# Shaping a nanobody against YabP

The target is the sporulation protein YabP from a Clostridiales bacterium, possibly just one domain of it. The binding site combines a patch of β-strands with the chain's mostly loop-like C-terminal tail.

Target sequence: MNTENIKEHSISLKDRSKAALSGILSIDGFDENNIVMRTCNGGLTIQGSGLHIDRFDSVTGDMTISGTVDAIVYFEVRKSGKKTLFGGKRG

Starting nanobody (VHH, 126 residues): QVQLVESGGGSVQAGGSLRLSCAASGNISSIKFMGWFRQAPGKEREGVAALITGDGRTYYADSVKGRFTVSLDNAKNTVYLQMNSLKPEDTALYYCAATRMQILTEVNVERLMSYWGQGTQVTVSA

This is the structural model for those sequences.
Amino acid sequence: MNTENIKEHSISLKDRSKAALSGILSIDGFDENNIVMRTCNGGLTIQGSGLHIDRFDSVTGDMTISGTVDAIVYFEVRKSGKKTLFGGKRG
Amino acid sequence: QVQLVESGGGSVQAGGSLRLSCAASGNISSIKFMGWFRQAPGKEREGVAALITGDGRTYYADSVKGRFTVSLDNAKNTVYLQMNSLKPEDTALYYCAATRMQILTEVNVERLMSYWGQGTQVTVSA
């Protein structure tokens, strides 16, 4: 099975309180008001309150989120990410 | 709900020192990460130094390591950036920034900052 071919991103949101997402590559940071992620189609921020990542399968790229969702915001991922904040060579 | 106020910027000759201050107010008990960013004319904004408020770990850009020191005074809710052995290439607008987020990445952490100061100018002449 080749699970590294994540090529499609989707969001299904029910009642502004349950989101099922696909195409999620990694999580950059989170709290109960913001979840910032990388998808195969760009950067993504989910904004709201009481946000919780219920499940993230980093192999399949599937994620579920619960809480109250106020906004879904995409952002461009800059290609100058070769520099790290702290001189890191890790990413 | 969180306000950051920077001070201490100015002009100095190469080899000199400056100390920047960033006073935090509001609902600050939940802040997990505080740091300094800078933007020189014509350049992208870059991280300079930061600390994790819970355990005091500090991080520095390679270009400032050994010359700059970040510290936190909990009694005053103020983060400092002590800048020694200043060089003309340190000339930039310096910003204090903070977040409540749990940070899981070491790159492009700037986007994860929720609160920003107005910036304070540092000019280092040759």

Residues are numbered sequentially along each chain, without an antibody numbering scheme. Every structure here is a model, and every effect on binding is a computational judgment of the interface, with nothing measured.

At the start, the binder's CDR3 lies along the target's strand from Ile27 to Asp31, while binder residues Phe33, Ala50 and Tyr59 surround Phe86 in the target's tail. Each candidate makes one or more swaps in the running best and is compared with it.

## The binder's loops and the target's tail

What happens with I103T in CDR3?

Predicted binding is much weaker. The binder's Ile103 only grazes the target's Asp28 and Gly29, yet with threonine the model cannot place the binder reliably. Such light contact does not explain the loss; the larger nonpolar side chain may help shape the loop.

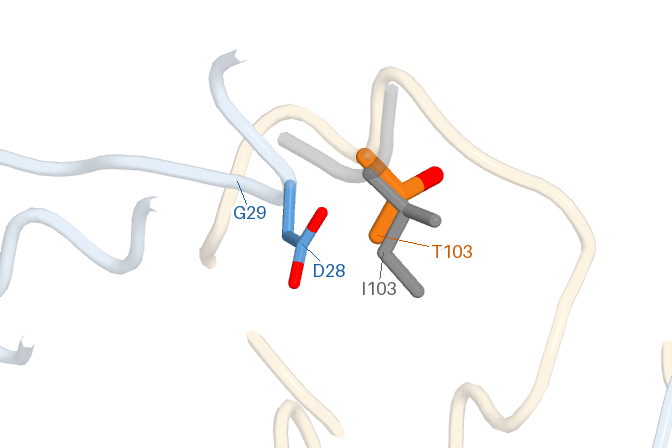
I103T beside the target's Asp28 and Gly29, with the old side chain gray, the new one orange and target residues blue. Each close-up shows one of several predicted models, with close polar atoms joined by dashes; the text goes by what most predictions agree on, which may be fewer bonds.

How does F33L/Y59G/E106D, spread over all three CDRs, fare?

Predicted binding is stronger, and this becomes the running best. The pose shifts: the binder's Leu33 keeps the contact with the target's Phe86, while Gly59 gives up most of tyrosine's. Where Glu106 hardly reached the tail, Asp106 packs against the target's Thr84 and Phe86 and hydrogen-bonds to the backbone of Leu85, Phe86 and Gly88.

The binder's Ile52, Arg57 and Tyr60 also engage the tail, though its Glu44 loses a salt bridge to the target's Arg78. A short carboxylate is well suited to gathering a loop's backbone NH groups, but the three swaps share the credit.

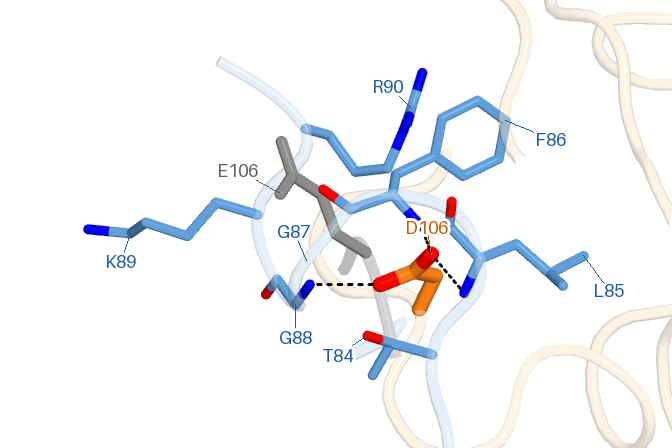
E106D beside the target's tail from Thr84 to Arg90.

What does I52V/T58A do in CDR2?

Predicted binding is essentially unchanged, so the running best stays. Valine still rests against the target's Phe86, and position 58 remains marginal. Elsewhere, polar contacts are exchanged: the binder's Glu44 regains the target's Arg78, for example, while its Arg57 loses the backbone of Arg90.

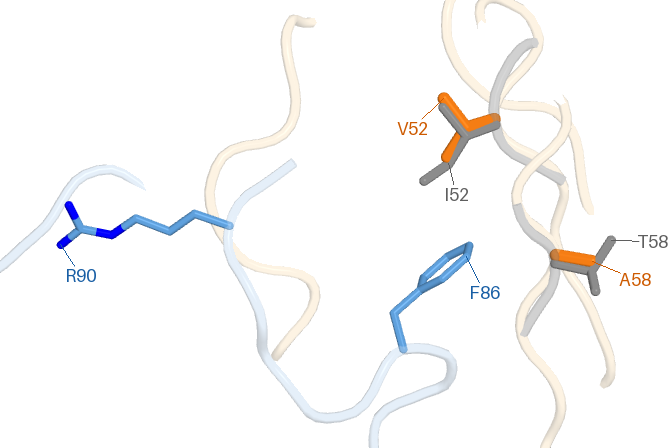
I52V/T58A near the target's Phe86 and Arg90.

## CDR3 between strands and tail

What follows from R111G?

The calculation disfavors it. The binder's Arg111 lies against the target's Phe75, whereas glycine makes no lasting contact, and several contacts with the tail vanish too. Arginine's long side chain probably covers the aromatic ring, and glycine may also loosen CDR3.

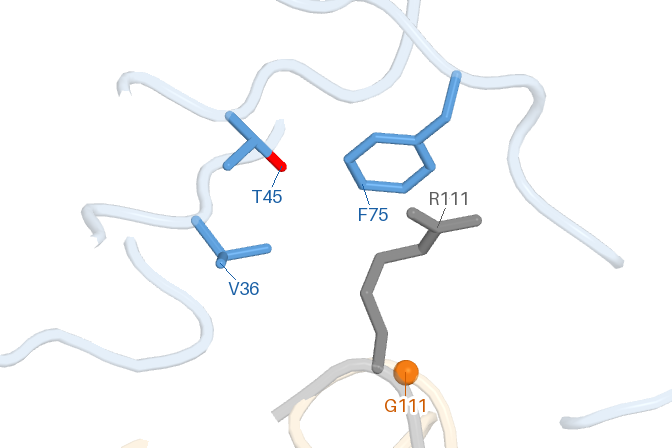
R111G near the target's Val36, Thr45 and Phe75.

How does D106W compare?

Predicted binding is weaker. Tryptophan still touches the target's Phe86 but makes none of aspartate's three backbone hydrogen bonds. The pose shifts, and the binder's Leu33 leaves Phe86. This single swap suggests that a compact hydrogen-bond acceptor serves here better than a large ring.

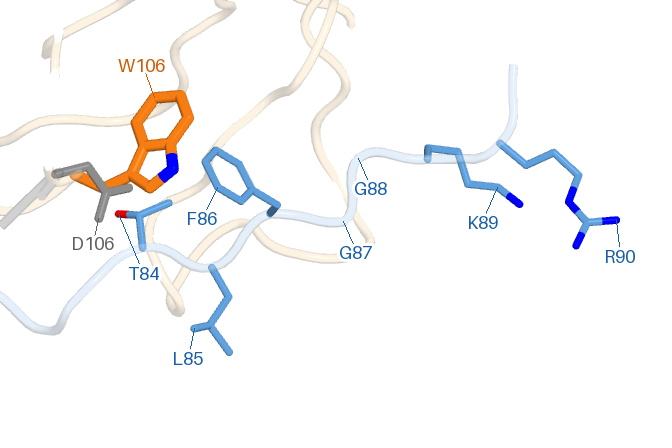
D106W beside the target's Thr84 through Arg90.

What comes of I103D/R111V?

This candidate is strongly disfavored by the calculation, which finds no dependable pose. The swaps replace the arginine covering the target's Phe75 and put an acid near its Asp28. Either could contribute, since both binder positions have already proved sensitive on their own.

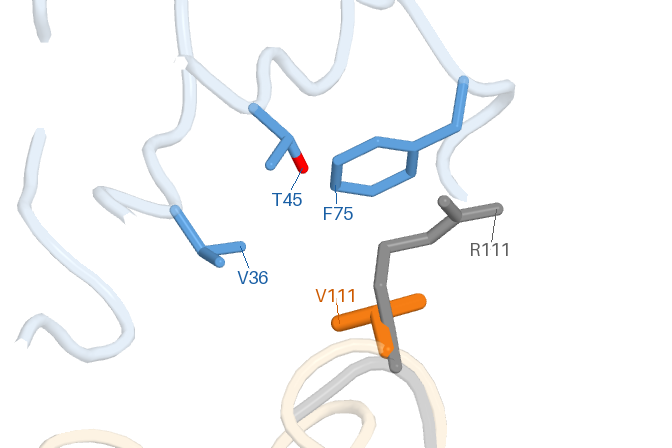
R111V near the target's Val36, Thr45 and Phe75.

Where does L104Y/D106K lead?

Predicted binding falls sharply. The binder's Leu104 packs against the target's Ile27 and Phe30 and pairs backbones with Asp28; tyrosine retains only Ile27. Lysine at 106 touches the target's Phe86 but cannot accept hydrogen bonds as aspartate does. The hold on both strand and tail appears to suffer.

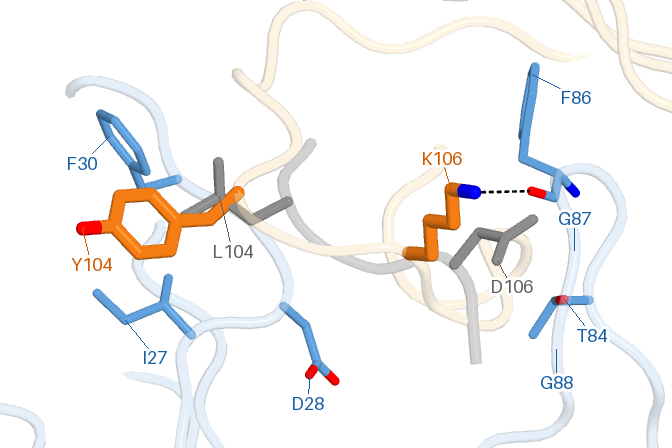
L104Y/D106K with the target's Ile27, Asp28, Phe30, Thr84 and Phe86.

What is the effect of T105K?

Predicted binding is weaker. Lysine keeps threonine's backbone bond to the target's Asp28 and adds a hydrogen bond to its Ser26, while the binder's Glu110 gains a salt bridge to the target's Lys82. However, the binder's Asp106 loses its bond to Gly88 in the tail. The long, positive side chain may disturb its neighbor's fit.

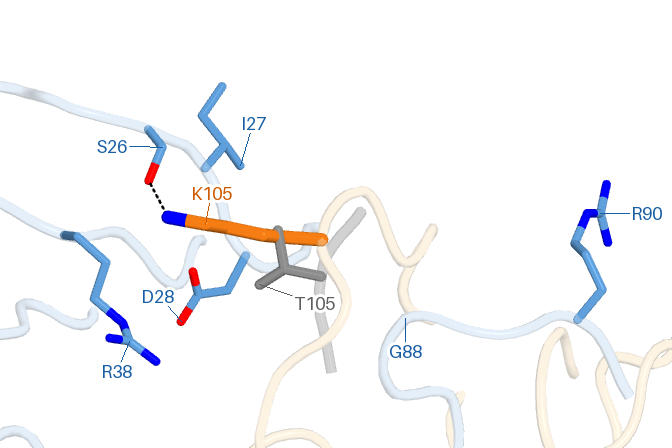
T105K near the target's Ser26, Asp28, Arg38 and Gly88.

How is I52L/L104Y/N108R judged?

The calculation disfavors it heavily, and the contacts do not show why. Leucine at 52 stays on the target's Phe86, tyrosine keeps all of Leu104's partners this time, and position 108 remains peripheral. L104Y has appeared in two large losses, which casts suspicion on the ring without isolating it.

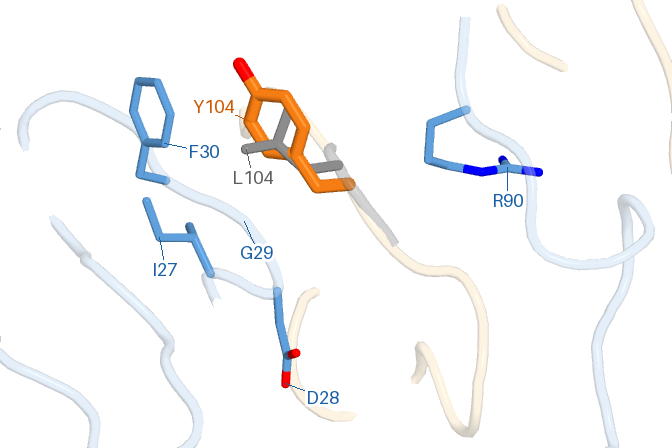
L104Y beside the target's Ile27 through Phe30 and Arg90.

What about I103L/D106K?

Predicted binding is weaker. Leucine, like isoleucine, only brushes the target's Asp28 and Gly29, while lysine again forfeits the bonds to the tail's backbone. That loss is the visible explanation, although I103L may contribute.

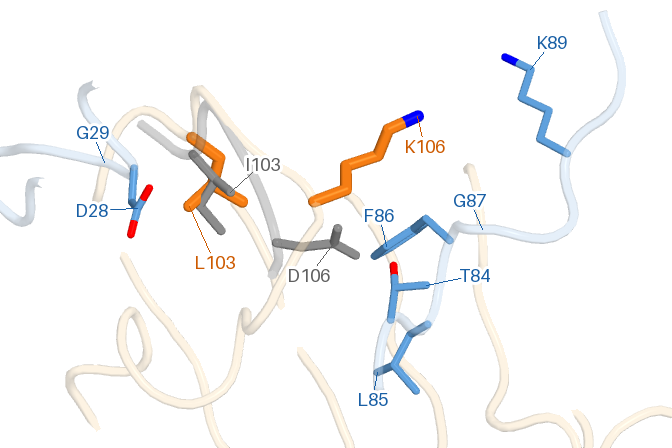
I103L/D106K with the target's Asp28, Gly29 and Thr84 through Gly87.

## CDR2 and the middle of CDR3

What does T58L change?

Predicted binding holds level, and the swap is not kept. Either side chain only skims the target's Phe86. The binder's Arg57 loses its bond to the backbone of the target's Arg90 at no evident cost, so that bond seems dispensable.

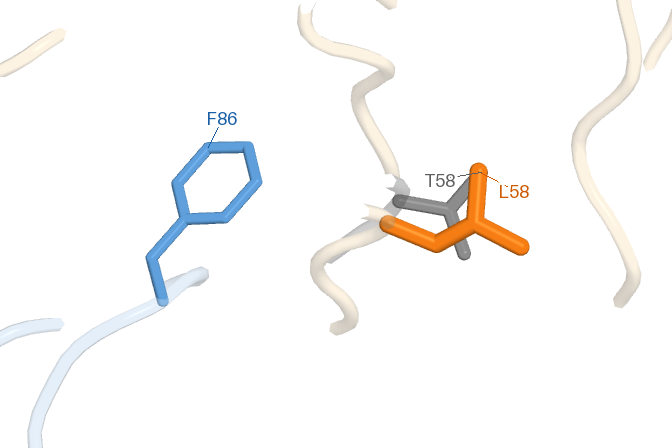
T58L near the target's Phe86.

How does T105S/V107T turn out?

The calculation favors it, making it the running best. Serine keeps the backbone bond to the target's Asp28 and now packs against that residue too. Valine at 107 touched the target's Lys82 and Thr84; threonine keeps Thr84 and hydrogen-bonds to Arg38. The binder's Arg111 also reaches the target's Val36. A hydroxyl on a valine-sized side chain plausibly suits this polar spot, though neither swap is tested alone.

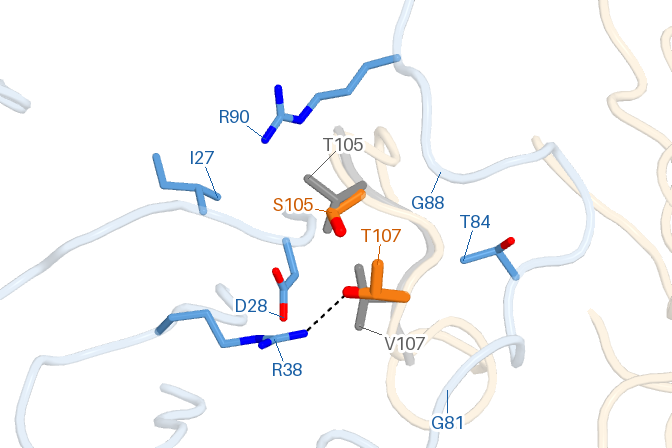
T105S/V107T with the target's Asp28, Arg38 and Thr84.

What results from Q102E/L104E/S105T?

Predicted binding is weaker. Both glutamates preserve the earlier packing and backbone bonds to the target's Phe30 and Asp28, and threonine adds a hydrogen bond to Asp28. Lost contacts therefore offer no explanation. Two new negative charges beside an acidic strand, one against the target's nonpolar Ile27 and Phe30, are a likely cost.

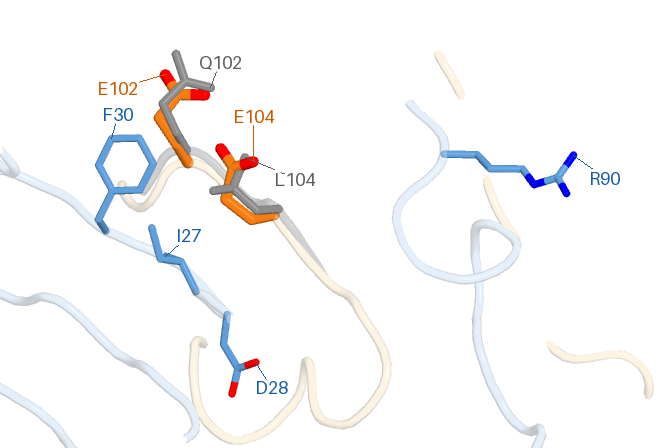
Q102E/L104E beside the target's Ile27, Asp28 and Phe30.

Does V109L make a difference?

Predicted binding is stronger, and the candidate becomes the running best. Both valine and leucine make only glancing contact with the target's Leu85, so the contacts leave the gain unexplained. Leucine may support CDR3's own shape.

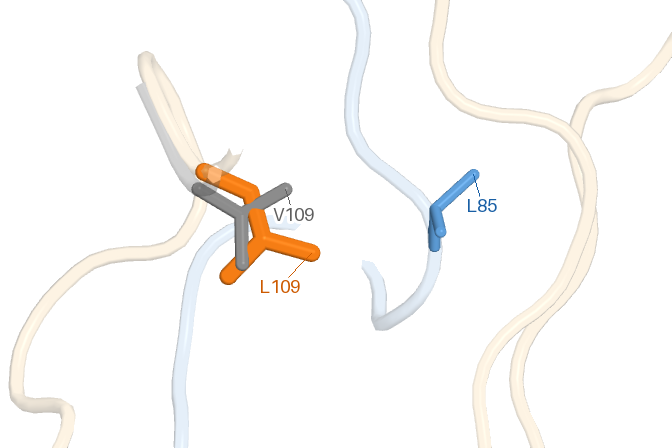
V109L near the target's Leu85.

## Around the target's Arg90

What does I103F/L104I/T107I bring?

Predicted binding is much weaker. In the running best, the binder's Ile103 packs against the target's Arg90; phenylalanine meets Phe86 instead. Isoleucine at 104 keeps leucine's contacts, but at 107 it cannot hydrogen-bond to the target's Arg38. The binder's Ile52 and Asp106 also lose some packing on the tail. The blame cannot be divided among the swaps.

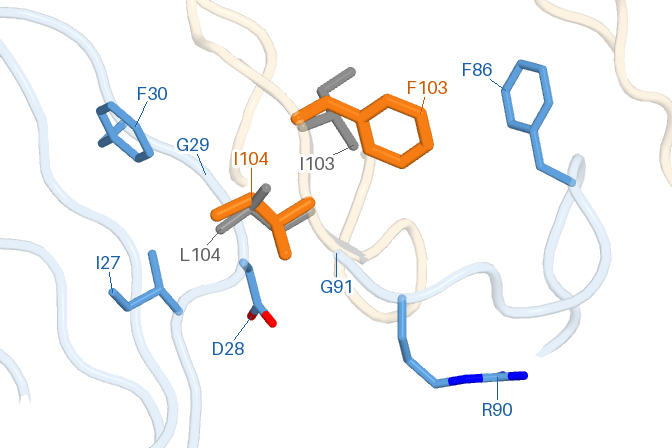
I103F/L104I with the target's Ile27 through Phe30, Phe86 and Arg90.

How does I103E fare?

It is strongly disfavored by the calculation. Glutamate might be expected to pair with the target's Arg90, but it gives up isoleucine's packing and forms no salt bridge. The binder's Ile52 loses that arginine as well. The position seems to need nonpolar shape, and the target's nearby Asp28 may repel an acid.

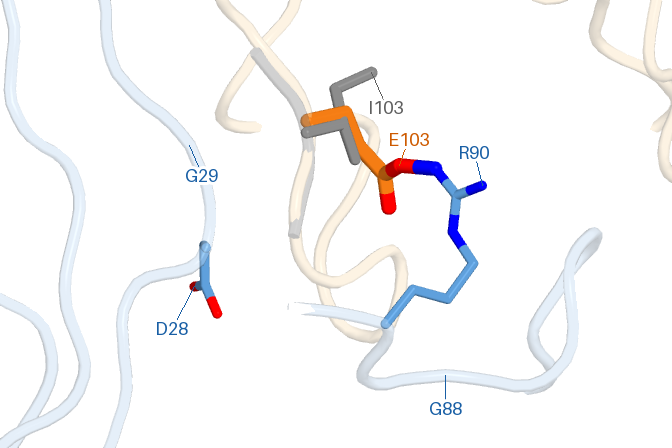
I103E near the target's Asp28, Gly29, Gly88 and Arg90.

What happens with I52E?

Predicted binding is about the same, and the running best stays. Glutamate keeps contact with the target's Phe86 and trades packing on Arg90 for a salt bridge to Lys89. The binder's Ile103 also loses Arg90, and its Arg57 exchanges one positive neighbor for another. Gains and losses may cancel.

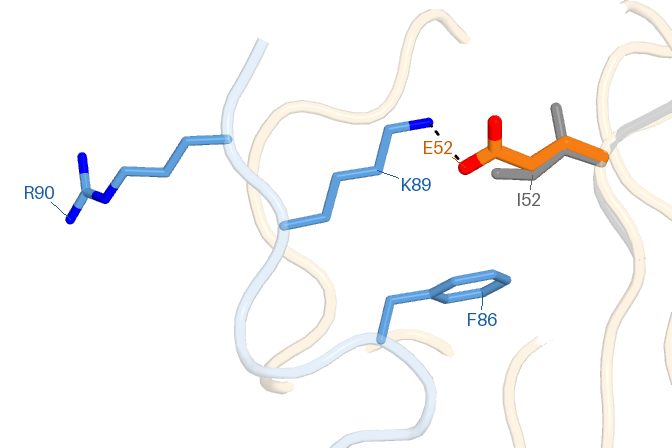
I52E with the target's Phe86, Lys89 and Arg90.

What does I103L do alone?

Predicted binding is weaker. Leucine still packs against the target's Arg90, but the binder's Leu112 loses contact with the target's Gly29. Since the two side chains are isomers, isoleucine's advantage probably lies in its shape and how it sets the loop.

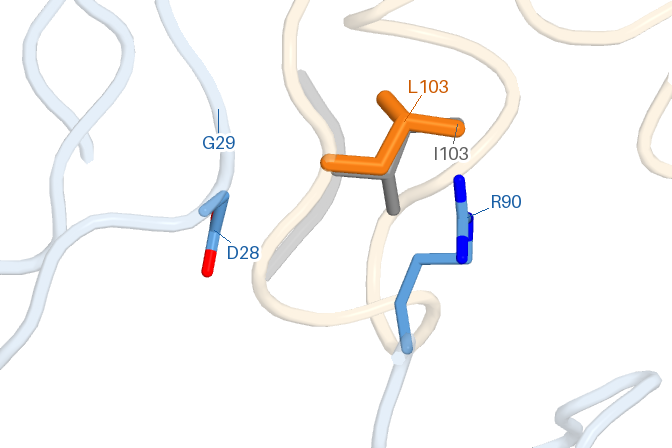
I103L near the target's Asp28, Gly29 and Arg90.

## The assembled interface

The best design overall carries F33L/Y59G/T105S/E106D/V107T/V109L. Its predicted binding is much stronger than the starting nanobody's, and its interface is modelled with confidence.

Final sequence: QVQLVESGGGSVQAGGSLRLSCAASGNISSIKLMGWFRQAPGKEREGVAALITGDGRTGYADSVKGRFTVSLDNAKNTVYLQMNSLKPEDTALYYCAATRMQILSDTNLERLMSYWGQGTQVTVSA

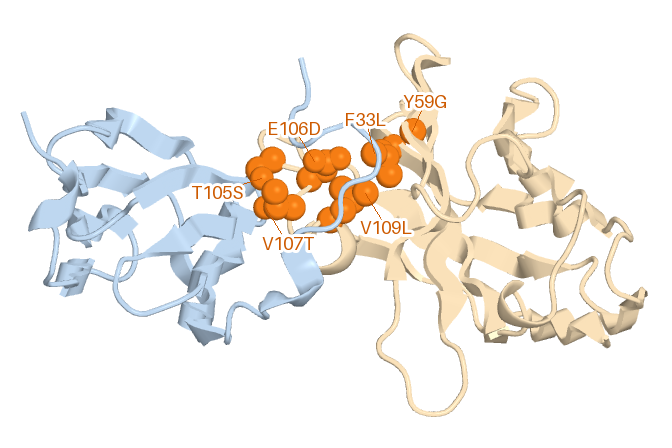
The final complex, with the target pale blue, the binder pale orange and side chains that differ from the start as orange spheres.

## What YabP asks of a binder

The predictions favor a CDR3 that holds the strands and tail together. Along the strands, the binder's Gln102, Leu104 and Ser105 make backbone bonds to the target's Phe30 and Asp28, while Met101, Leu104 and Leu112 supply nonpolar packing. A long side chain, the binder's Arg111, covers the target's Val36 and Phe75.

At the tail, the predictions favor a short acceptor, the binder's Asp106, for the backbone of the target's Leu85, Phe86 and Gly88. Binder residues Leu33, Ala50 and Ile52 enclose Phe86, though 52 and the peripheral 58 tolerate change. Small hydroxyl residues at binder positions 105 and 107 are favored as a pair, the latter bonding to the target's Arg38. Leucine is preferred to valine at 109, and isoleucine to every alternative tried at 103.

The calculation argues against replacing the binder's Ile103, stripping the side chain from 111, or putting lysine at 105 or tryptophan at 106. Lysine at 106, tyrosine at 104 and acids at 102 and 104 also look unfavorable, though they appear only alongside other swaps.